# Side-chain substitutions in a nanobody against an O-antigen-related O-acetyl transferase

The target was an O-antigen-related O-acetyl transferase from Burkholderia.

Target sequence: MLERLFFLFHRVGRVARARMWRIAGQPAFARRGRASKIFGWRAIRVGKRATIGDACWIQAVERYGGQSFRPSISIGDDVHLSDAVHISAVSSIEIGNGCLLGSRIYIGDHAHGDSADGAHRAMSPARRPLARVEPIRIGDDCWICDGAVILAGTRLAPGCIVAANAVVRLTADAACVIAGNPATIVKRL

Starting nanobody, numbered sequentially: QVQLQESGGGLVQPGGSLRLSCAASGFDDDFYMLSWVRQAPGEGREWVSSIIPFDGSIYYADSVKGRFTIARDNVKNTLYLLMDSLKSDDTAVYYCARMRGLSLRRASWGQGTQVTVSS

Predicted complex (target, then binder):
């Protein structure tokens, strides 16, 4: 009984939260879960019927320490982001139409520091500048399973499947299944 | 060739339950979503729920979460939708579909089965 009441409470509120965000000029998700945070509104575009679950963190980062960026995040039509999805862009992240993203996914087009740089290694991790910036492109109808990590420079053709917990930094020019850490193409579709 | 055939639709009162079935065969691999999609009178098609054969993952639209249960019998190649706590706005033709993503362009469809929730 308590669990059913909890689900009912969260279900009703998602539409209302999305409507309030649209009224405030924020990205126009059709449904938005509880505790989801969106920063950098001007740089984020969301397609029709896109939905976002609970506890997501979508950020277009314009400043970090002394650095300035011109980020963009583009989310296509009919995209569903499940819970606890974290998207962080300092350059460009594009997610095509019809993508299904599971829970606990990270997508980021940069790193905190560059381990090949001695000056960065001399700093504490929290003080290092953002580095290794490279755009991310996810094509239409890609399916990103729970726990996947999509790293800077990843480019996926339409129809790719990223297996659960994969850590991806690669280019897939055609629909395929991508798995592992580090991820590889394990089957062409 | 993909073959999808729905059954189990009917007339039910609000608060009632219904189980839909879909005989689903002809797949060459496990890299697709088996889905229920519905179409209310005068409206476009609305994704309801999916199960993914590859890893067993299950997803629901917010409008049905907690009320509907999707399941698959791998031996019989049958997809089910157990619908509980039905409401009048659940009235629709329900389609079984093989999908590669949430866009409907690449879906293969069954013929549909009518569900009517009315007192």
């Amino acid at each position: 009984m308590l669990e059913r009441l909890f689900f009912l409470f969260h279900r009703v509120g998602r539409v209302a939260r999305a409507r309030m965000w649209r009224i405030a000029g924020q990205p126009a998700f059709a449904r938005r879960g509880r505790a989801s945070k969106i920063f950098g509104w001007r740089a984020i575009r969301v397609g029709k019927r896109a939905t976002i679950g609970d506890a997501c963190w979508i950020q277009a980062v314009e400043r970090y320490g002394g650095q300035s960026f011109r980020p963009s995040i583009s989310i296509g039509d009919d995209v569903h982001l499940s819970d606890a999805v974290h998207i962080s862009a300092v350059s460009s992240i594009e997610i095509g139409n019809g993508c299904l993203l599971g829970s606990r996914i990270y997508i980021g087009d940069h790193a905190h520091g560059d381990s090949a740089d001695g000056a960065h290694r001399a700093m504490s991790p929290a003080r290092r500048p953002l580095a290794r910036v490279e755009p991310i492109r996810i094509g239409d109808d890609c399916w990103i399973c729970d726990g996947a990590v999509i790293l800077a420079g990843t480019r996926l053709a339409p129809g790719c499947i990223v297996a659960a917990n994969a850590v991806v930094r690669l280019t897939a020019d055609a629909a395929c299944v991508i798995a592992g850490n580090p991820a590889t193409i394990v089957k062409r579709l | 060739q993909v073959q999808l055939q729905e059954s189990g639709g009917g007339l039910v009162q609000p608060g009632g339950s219904l189980r839909l079935s879909c005989a689903a065969s002809g797949f060459d691999d496990d890299f697709y979503m088996l889905s229920w999609v519905r179409q209310a009178p005068g409206e476009g098609r609305e994704w309801v729920s999916s199960i993914i054969p590859f890893d067993g993952s299950i997803y629901y639209a917010d409008s049905v979460k907690g009320r509907f249960t999707i399941a698959r019998d791998n031996v019989k190649n049958t997809l089910y939708l157990l619908m509980d706590s039905l409401k009048s706005d659940d009235t629709a033709v329900y389609y079984c579909a093989r999908m590669r993503g949430l866009s409907l362009r690449r879906a293969s469809w069954g013929q549909g089965t009518q569900v009517t929730v009315s007192s």

All structures and binding effects described here were predicted by computer, and none was measured in a laboratory.

## Variant 1: Y101

Substituting G to Y at position 101, in the binder's CDR3, had a negative predicted effect. The glycine had only grazed target G98 and D141, and the variant had no reliable pose. A ring may not fit so close to those loops. The starting design remained the incumbent.

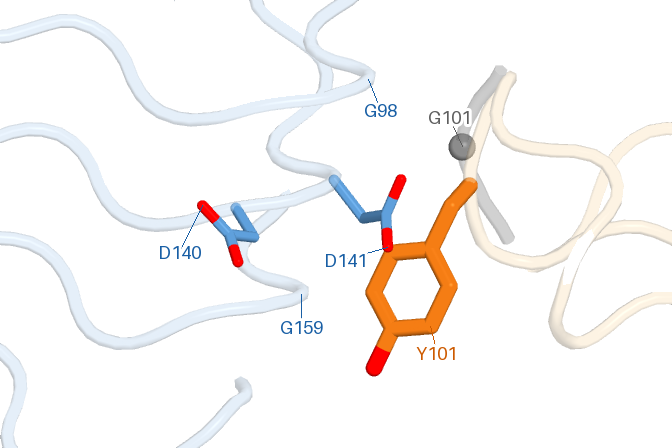
G (gray) to Y (orange) at position 101, overlaid on the earlier pose, with target G98, D140, D141 and G159 in blue. Only one of the repeated predictions is pictured each time, with dashes for its possible hydrogen bonds; the discussion ignores those that don't recur across predictions.

## Variant 2: Q59, H101 and H102

With Y to Q at position 59, G to H at 101 and L to H at 102, the modelled interaction got weaker. Binder Y59 (CDR2) and L102 (CDR3) had both rested against target L100. Polar replacements may cover that leucine poorly, although their placement was uncertain.

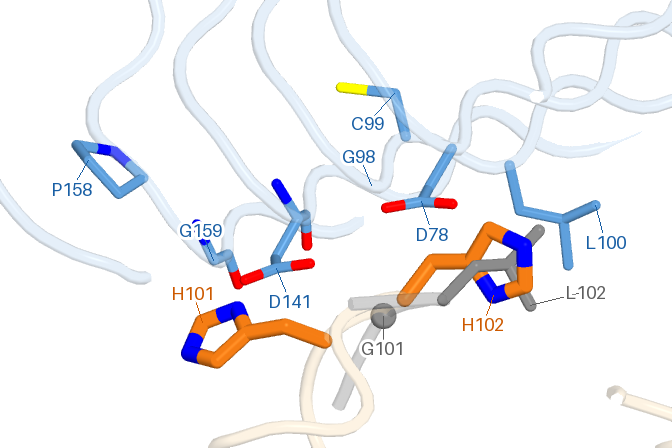
H replacing binder G101 and L102, overlaid on the earlier pose near target G98, L100 and D141.

## Variant 3: N55, Y102 and H103

Combining D to N at position 55, L to Y at 102 and S to H at 103 was predicted to be damaging. Binder L102 had shared a backbone hydrogen bond with target G98, while S103 bonded to target D141. No dependable pose emerged, perhaps because the rings disturbed this close fit.

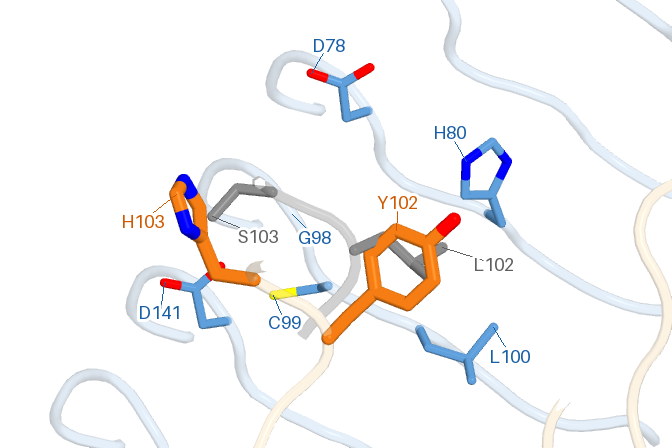
Y replacing binder L102 and H replacing S103, beside target G98, L100 and D141.

## Variant 4: L55

The variant carrying D to L at position 55, in CDR2, was expected to be a weaker binder. The aspartate had merely brushed target C145 and the leucine could not be placed with confidence, so the contacts did not explain the loss.

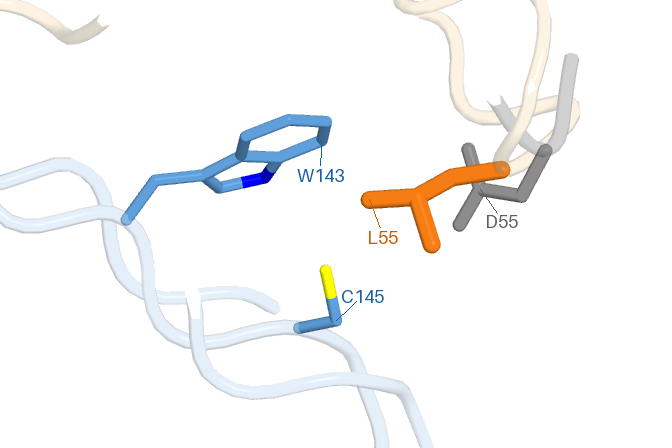
D to L at position 55, overlaid on the earlier pose near target W143 and C145.

## Variant 5: P52

For I to P at position 52, the predicted effect was negative. This CDR2 isoleucine had leaned on target W143. Proline reaches less far and restricts the backbone, either of which might explain why the pose became uncertain.

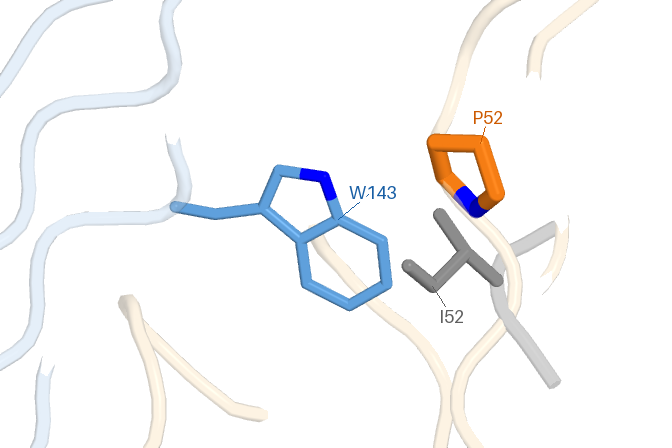
I to P at position 52, beside target W143.

## Variant 6: H32 and T103

Together, Y to H at position 32 and S to T at 103 were predicted to be advantageous, and this variant became the incumbent. Binder T103 preserved the serine's hydrogen bonds to target D141 and added packing against target N97 and D141, plausibly through its extra methyl group. H32, in CDR1, just reached target W143, whereas the tyrosine had made no steady contact.

Binder M33 also gained packing against target W143, and the L102 backbone bonded to target D141. Neither substitution was tested alone, so the credit could not be divided.

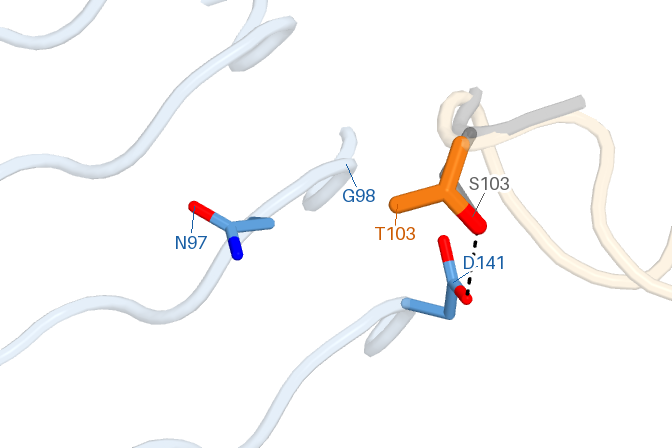
S to T at position 103, with target N97, G98 and D141.

## Variant 7: L54, T59 and I100

After F to L at position 54, Y to T at 59 and R to I at 100, the modelled interaction got much weaker. Binder F54 had lacked a steady partner, but Y59 had covered target L100 and G102, and the R100 backbone had bonded to target W143. Threonine may be too short to replace the ring, though no trustworthy pose showed this.

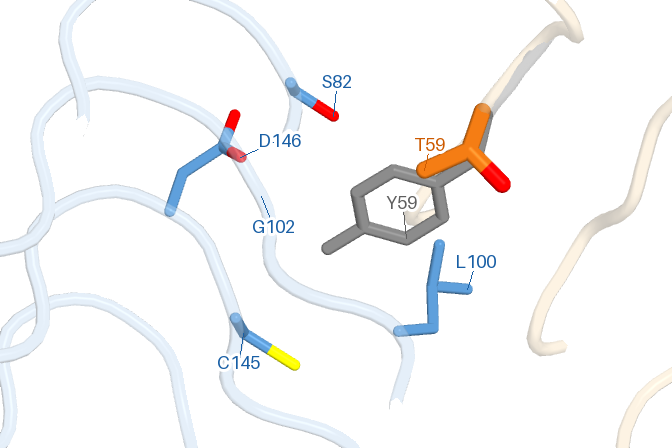
Y to T at position 59, overlaid on the earlier pose near target L100, G102 and D146.

## Variant 8: F32, M100 and Y103

H to F at position 32, R to M at 100 and T to Y at 103 had a strongly negative predicted effect. The new contacts were unresolved. Tyrosine holds its hydroxyl much farther out than threonine does, which could have broken the bonding to target D141.

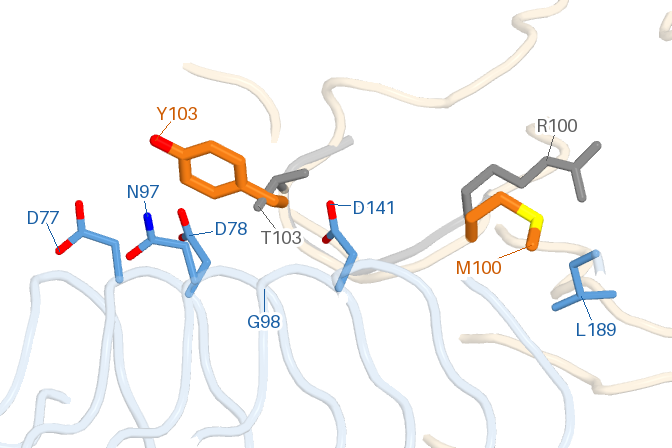
Y replacing binder T103 and M replacing R100, near target N97, D141 and L189.

## Variant 9: D54, N101 and V102

A variant with F to D at position 54, G to N at 101 and L to V at 102 was expected to be a far weaker binder. Binder G101 and L102 had lain along target G98 and D141. Losing glycine's flexibility and shortening the leucine may have spoiled that fit, but the pose was too uncertain to tell.

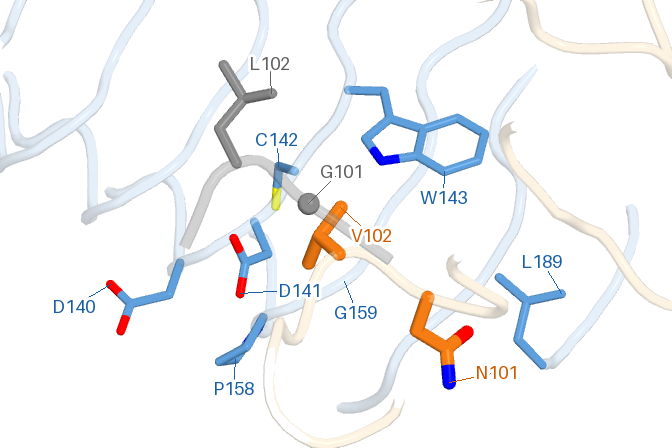
V replacing binder L102 and N replacing G101, overlaid on the earlier pose near target D141, W143 and G159.

## Variant 10: L52

On its own, I to L at position 52 was predicted to be damaging. The isoleucine's contact with target W143 gave way to an unreliable pose. The two side chains are equal in size, so their branching may have mattered in this background.

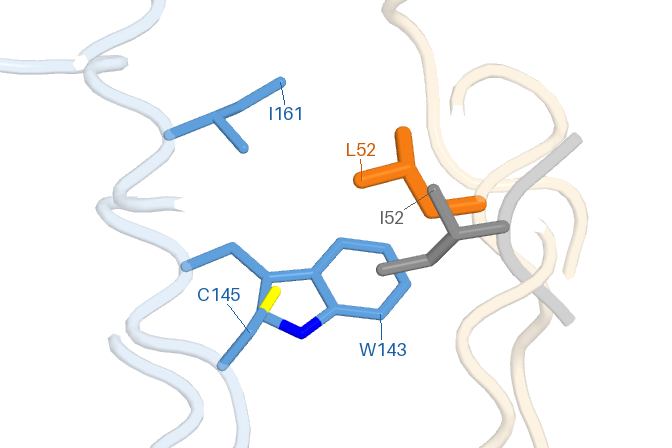
I to L at position 52, with target W143, C145 and I161.

## Variant 11: G33, K55 and E101

M to G at position 33, D to K at 55 and G to E at 101 made the modelled interaction much weaker. Glycine removed a CDR1 side chain that had touched target L100 and W143, and glutamate may have been repelled by target D141. With no firm pose, neither effect could be separated from the charge reversal at 55.

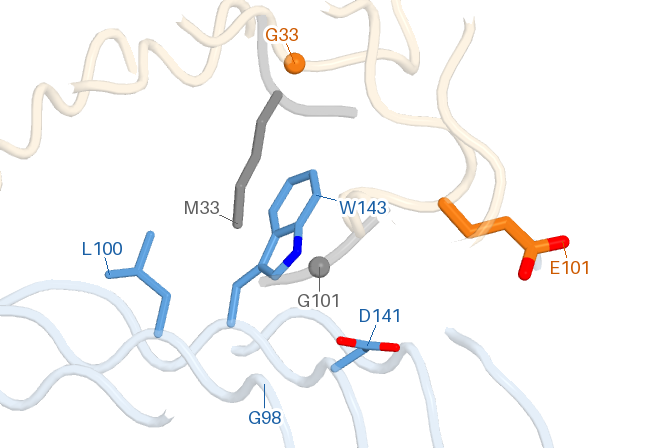
E replacing binder G101 and G replacing M33, overlaid on the earlier pose near target L100, D141 and W143.

## Variant 12: Y31, L52 and E55

For F to Y at position 31, I to L at 52 and D to E at 55, the predicted effect was positive, and all three entered the incumbent. Y31, in CDR1, kept the ring's contacts with target I161, V177, K187 and L189. Binder L52 reached target I161 as well as W143. E55, one carbon longer than aspartate, settled against target A163 and hydrogen-bonded to the backbone of A164. Binder Y59 gained packing with target W143 and a bond to the D146 backbone.

Since L52 alone had been unfavorable, its value apparently depended on its companions, or they outweighed its cost.

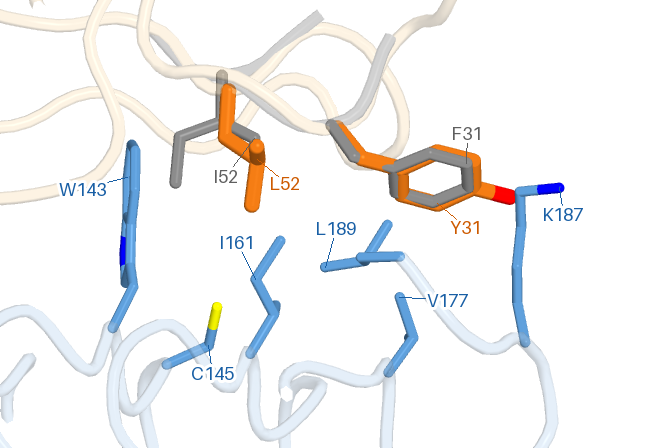
Y replacing binder F31 and L replacing I52, among target W143, I161, V177, K187 and L189.

## Variant 13: L55, W59 and Y100

E to L at position 55, Y to W at 59 and R to Y at 100 were predicted to be severely damaging. No convincing pose remained. Leucine cannot make glutamate's hydrogen bond to target A164, and tryptophan lacks the hydroxyl that probably engaged target D146. Binder R100's contact with target G159 may also have suffered.

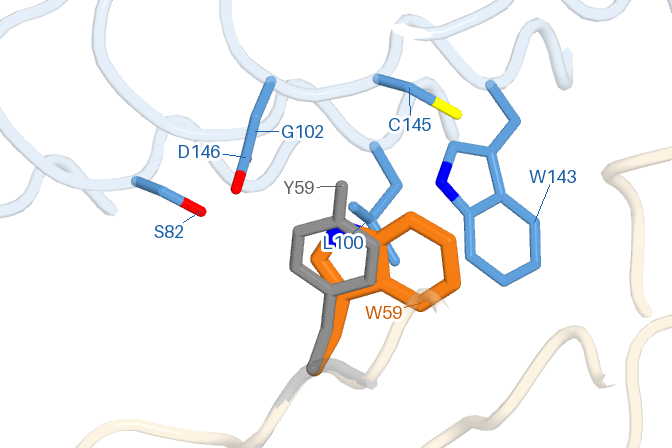
Y to W at position 59, overlaid on the earlier pose near target L100, W143 and D146.

## Variant 14: Y101

Repeated on the current incumbent, G to Y at position 101 had a strongly negative predicted effect. Light contact with target G98 and D141 again gave way to an uncertain pose, suggesting that the loop needs glycine's small size or flexibility.

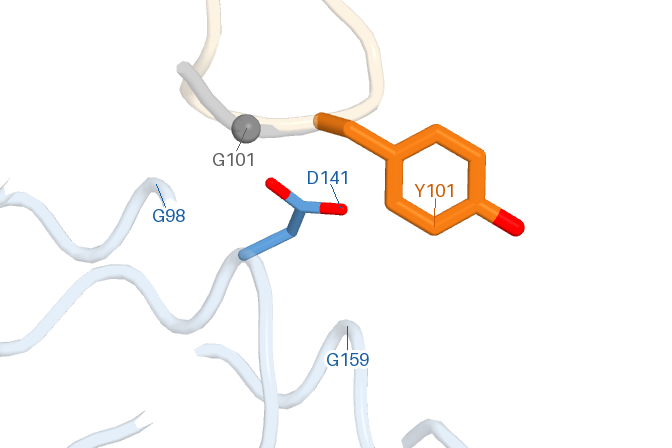
G to Y at position 101, beside target G98, D141 and G159.

## Variant 15: L33

With M to L at position 33, the nanobody was expected to be a weaker binder. Leucine kept contact with target W143 but exchanged L100 for I161, and the pose shifted. Binder Y31, H32 and F54 found new partners, while W47, L52 and F54 lost target H80, I161 and V177, respectively. Unbranched methionine may seat the whole binder better.

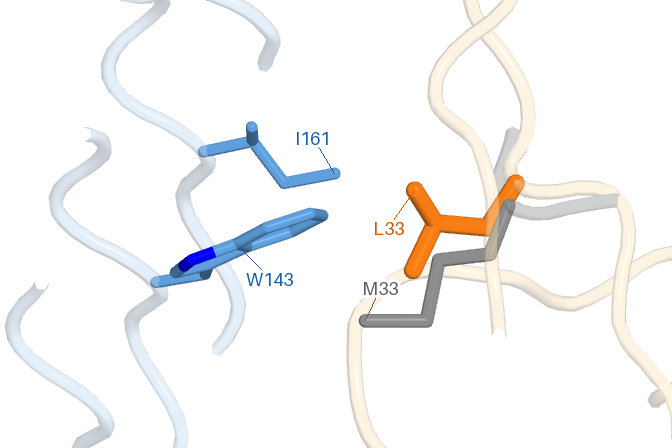
M to L at position 33, with the old binder overlaid on the new pose near target W143 and I161.

## Variant 16: F104

L to F at position 104, in CDR3, made the modelled interaction stronger and was carried forward. Neither residue touched the target steadily, so direct contacts did not explain the gain. In the binder's framework, D62 lost its salt bridge to target R14, while K65 was relieved of the nearby like charge of that same arginine.

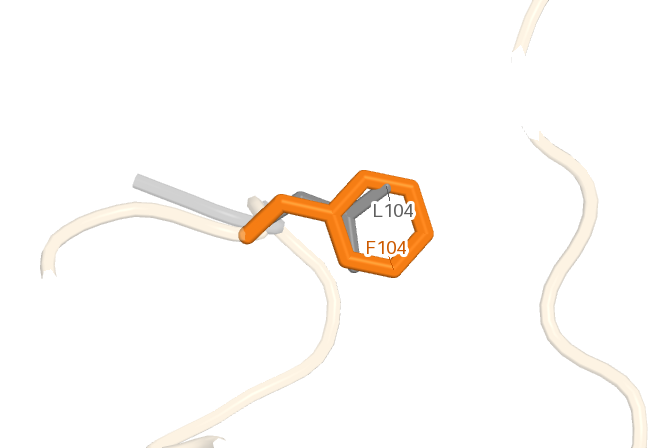
L to F at position 104, with no target residue near enough to draw.

## Variant 17: N103

The substitution T to N at position 103 was predicted to be damaging. Asparagine still touched and hydrogen-bonded to target D141, but lost the backbone bond to it and the packing against target N97. Bonds from binder L102 to target D141 and from Y59 to target D146 also disappeared. Compact threonine probably positioned the loop better.

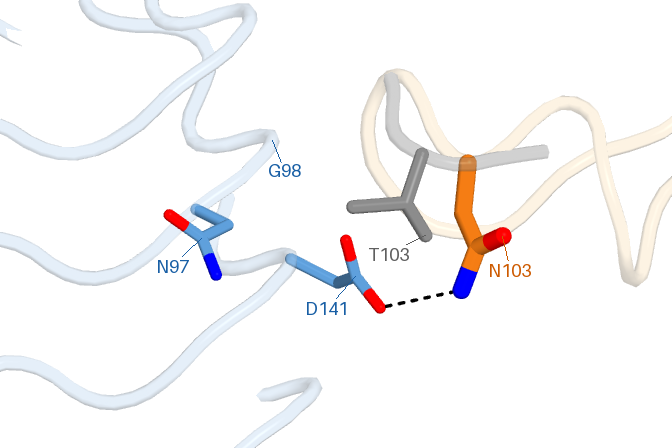
T to N at position 103, with target N97, G98 and D141.

## Variant 18: G99

Changing M to G at position 99, in CDR3, had a positive predicted effect and gave a new incumbent. Neither residue had a steady target partner, but neighboring binder R100 gained contact with target L189. Glycine may have freed the loop to adjust.

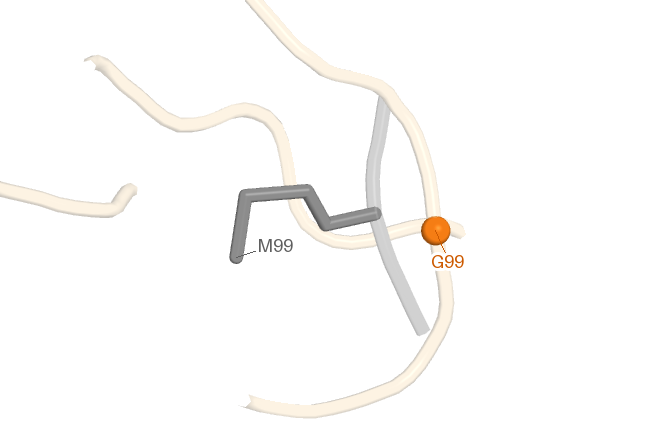
M to G at position 99, with no target residue near enough to draw.

## The resulting design

The best design was variant 18, expected to be a far stronger binder than the starting nanobody. It carried Y31, H32, L52, E55, G99, T103 and F104, and its interface was modelled with confidence.

Final sequence: QVQLQESGGGLVQPGGSLRLSCAASGFDDDYHMLSWVRQAPGEGREWVSSILPFEGSIYYADSVKGRFTIARDNVKNTLYLLMDSLKSDDTAVYYCARGRGLTFRRASWGQGTQVTVSS

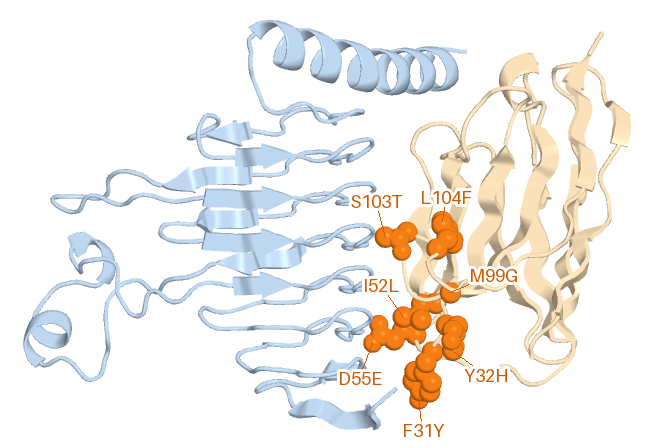
The final complex, with the target pale blue, the binder pale orange and the substituted side chains as orange spheres.

## What this target wants from a binder

The predictions favored hydrophobic cover centered on target L100, W143 and I161. On the binder, that meant an aromatic ring at 31, methionine at 33, a branched aliphatic residue at 52, tyrosine at 59 and leucine at 102. Leucine at 52 was favored only alongside Y31 and E55.

They also favored well-placed hydrogen bonds: glutamate at 55 reaching the backbone of target A164, a small hydroxyl residue at 103 engaging target D141, and the backbone at 102 pairing with target G98. Binder G99 and F104 appeared to help indirectly.

The predictions argued against replacing binder G101, and against proline at 52, leucine at 33 or 55, and asparagine at 103. Every variant that altered binder F54, Y59, R100 or L102, or put a ring at 103, also fared worse, although those substitutions were only tested in combinations.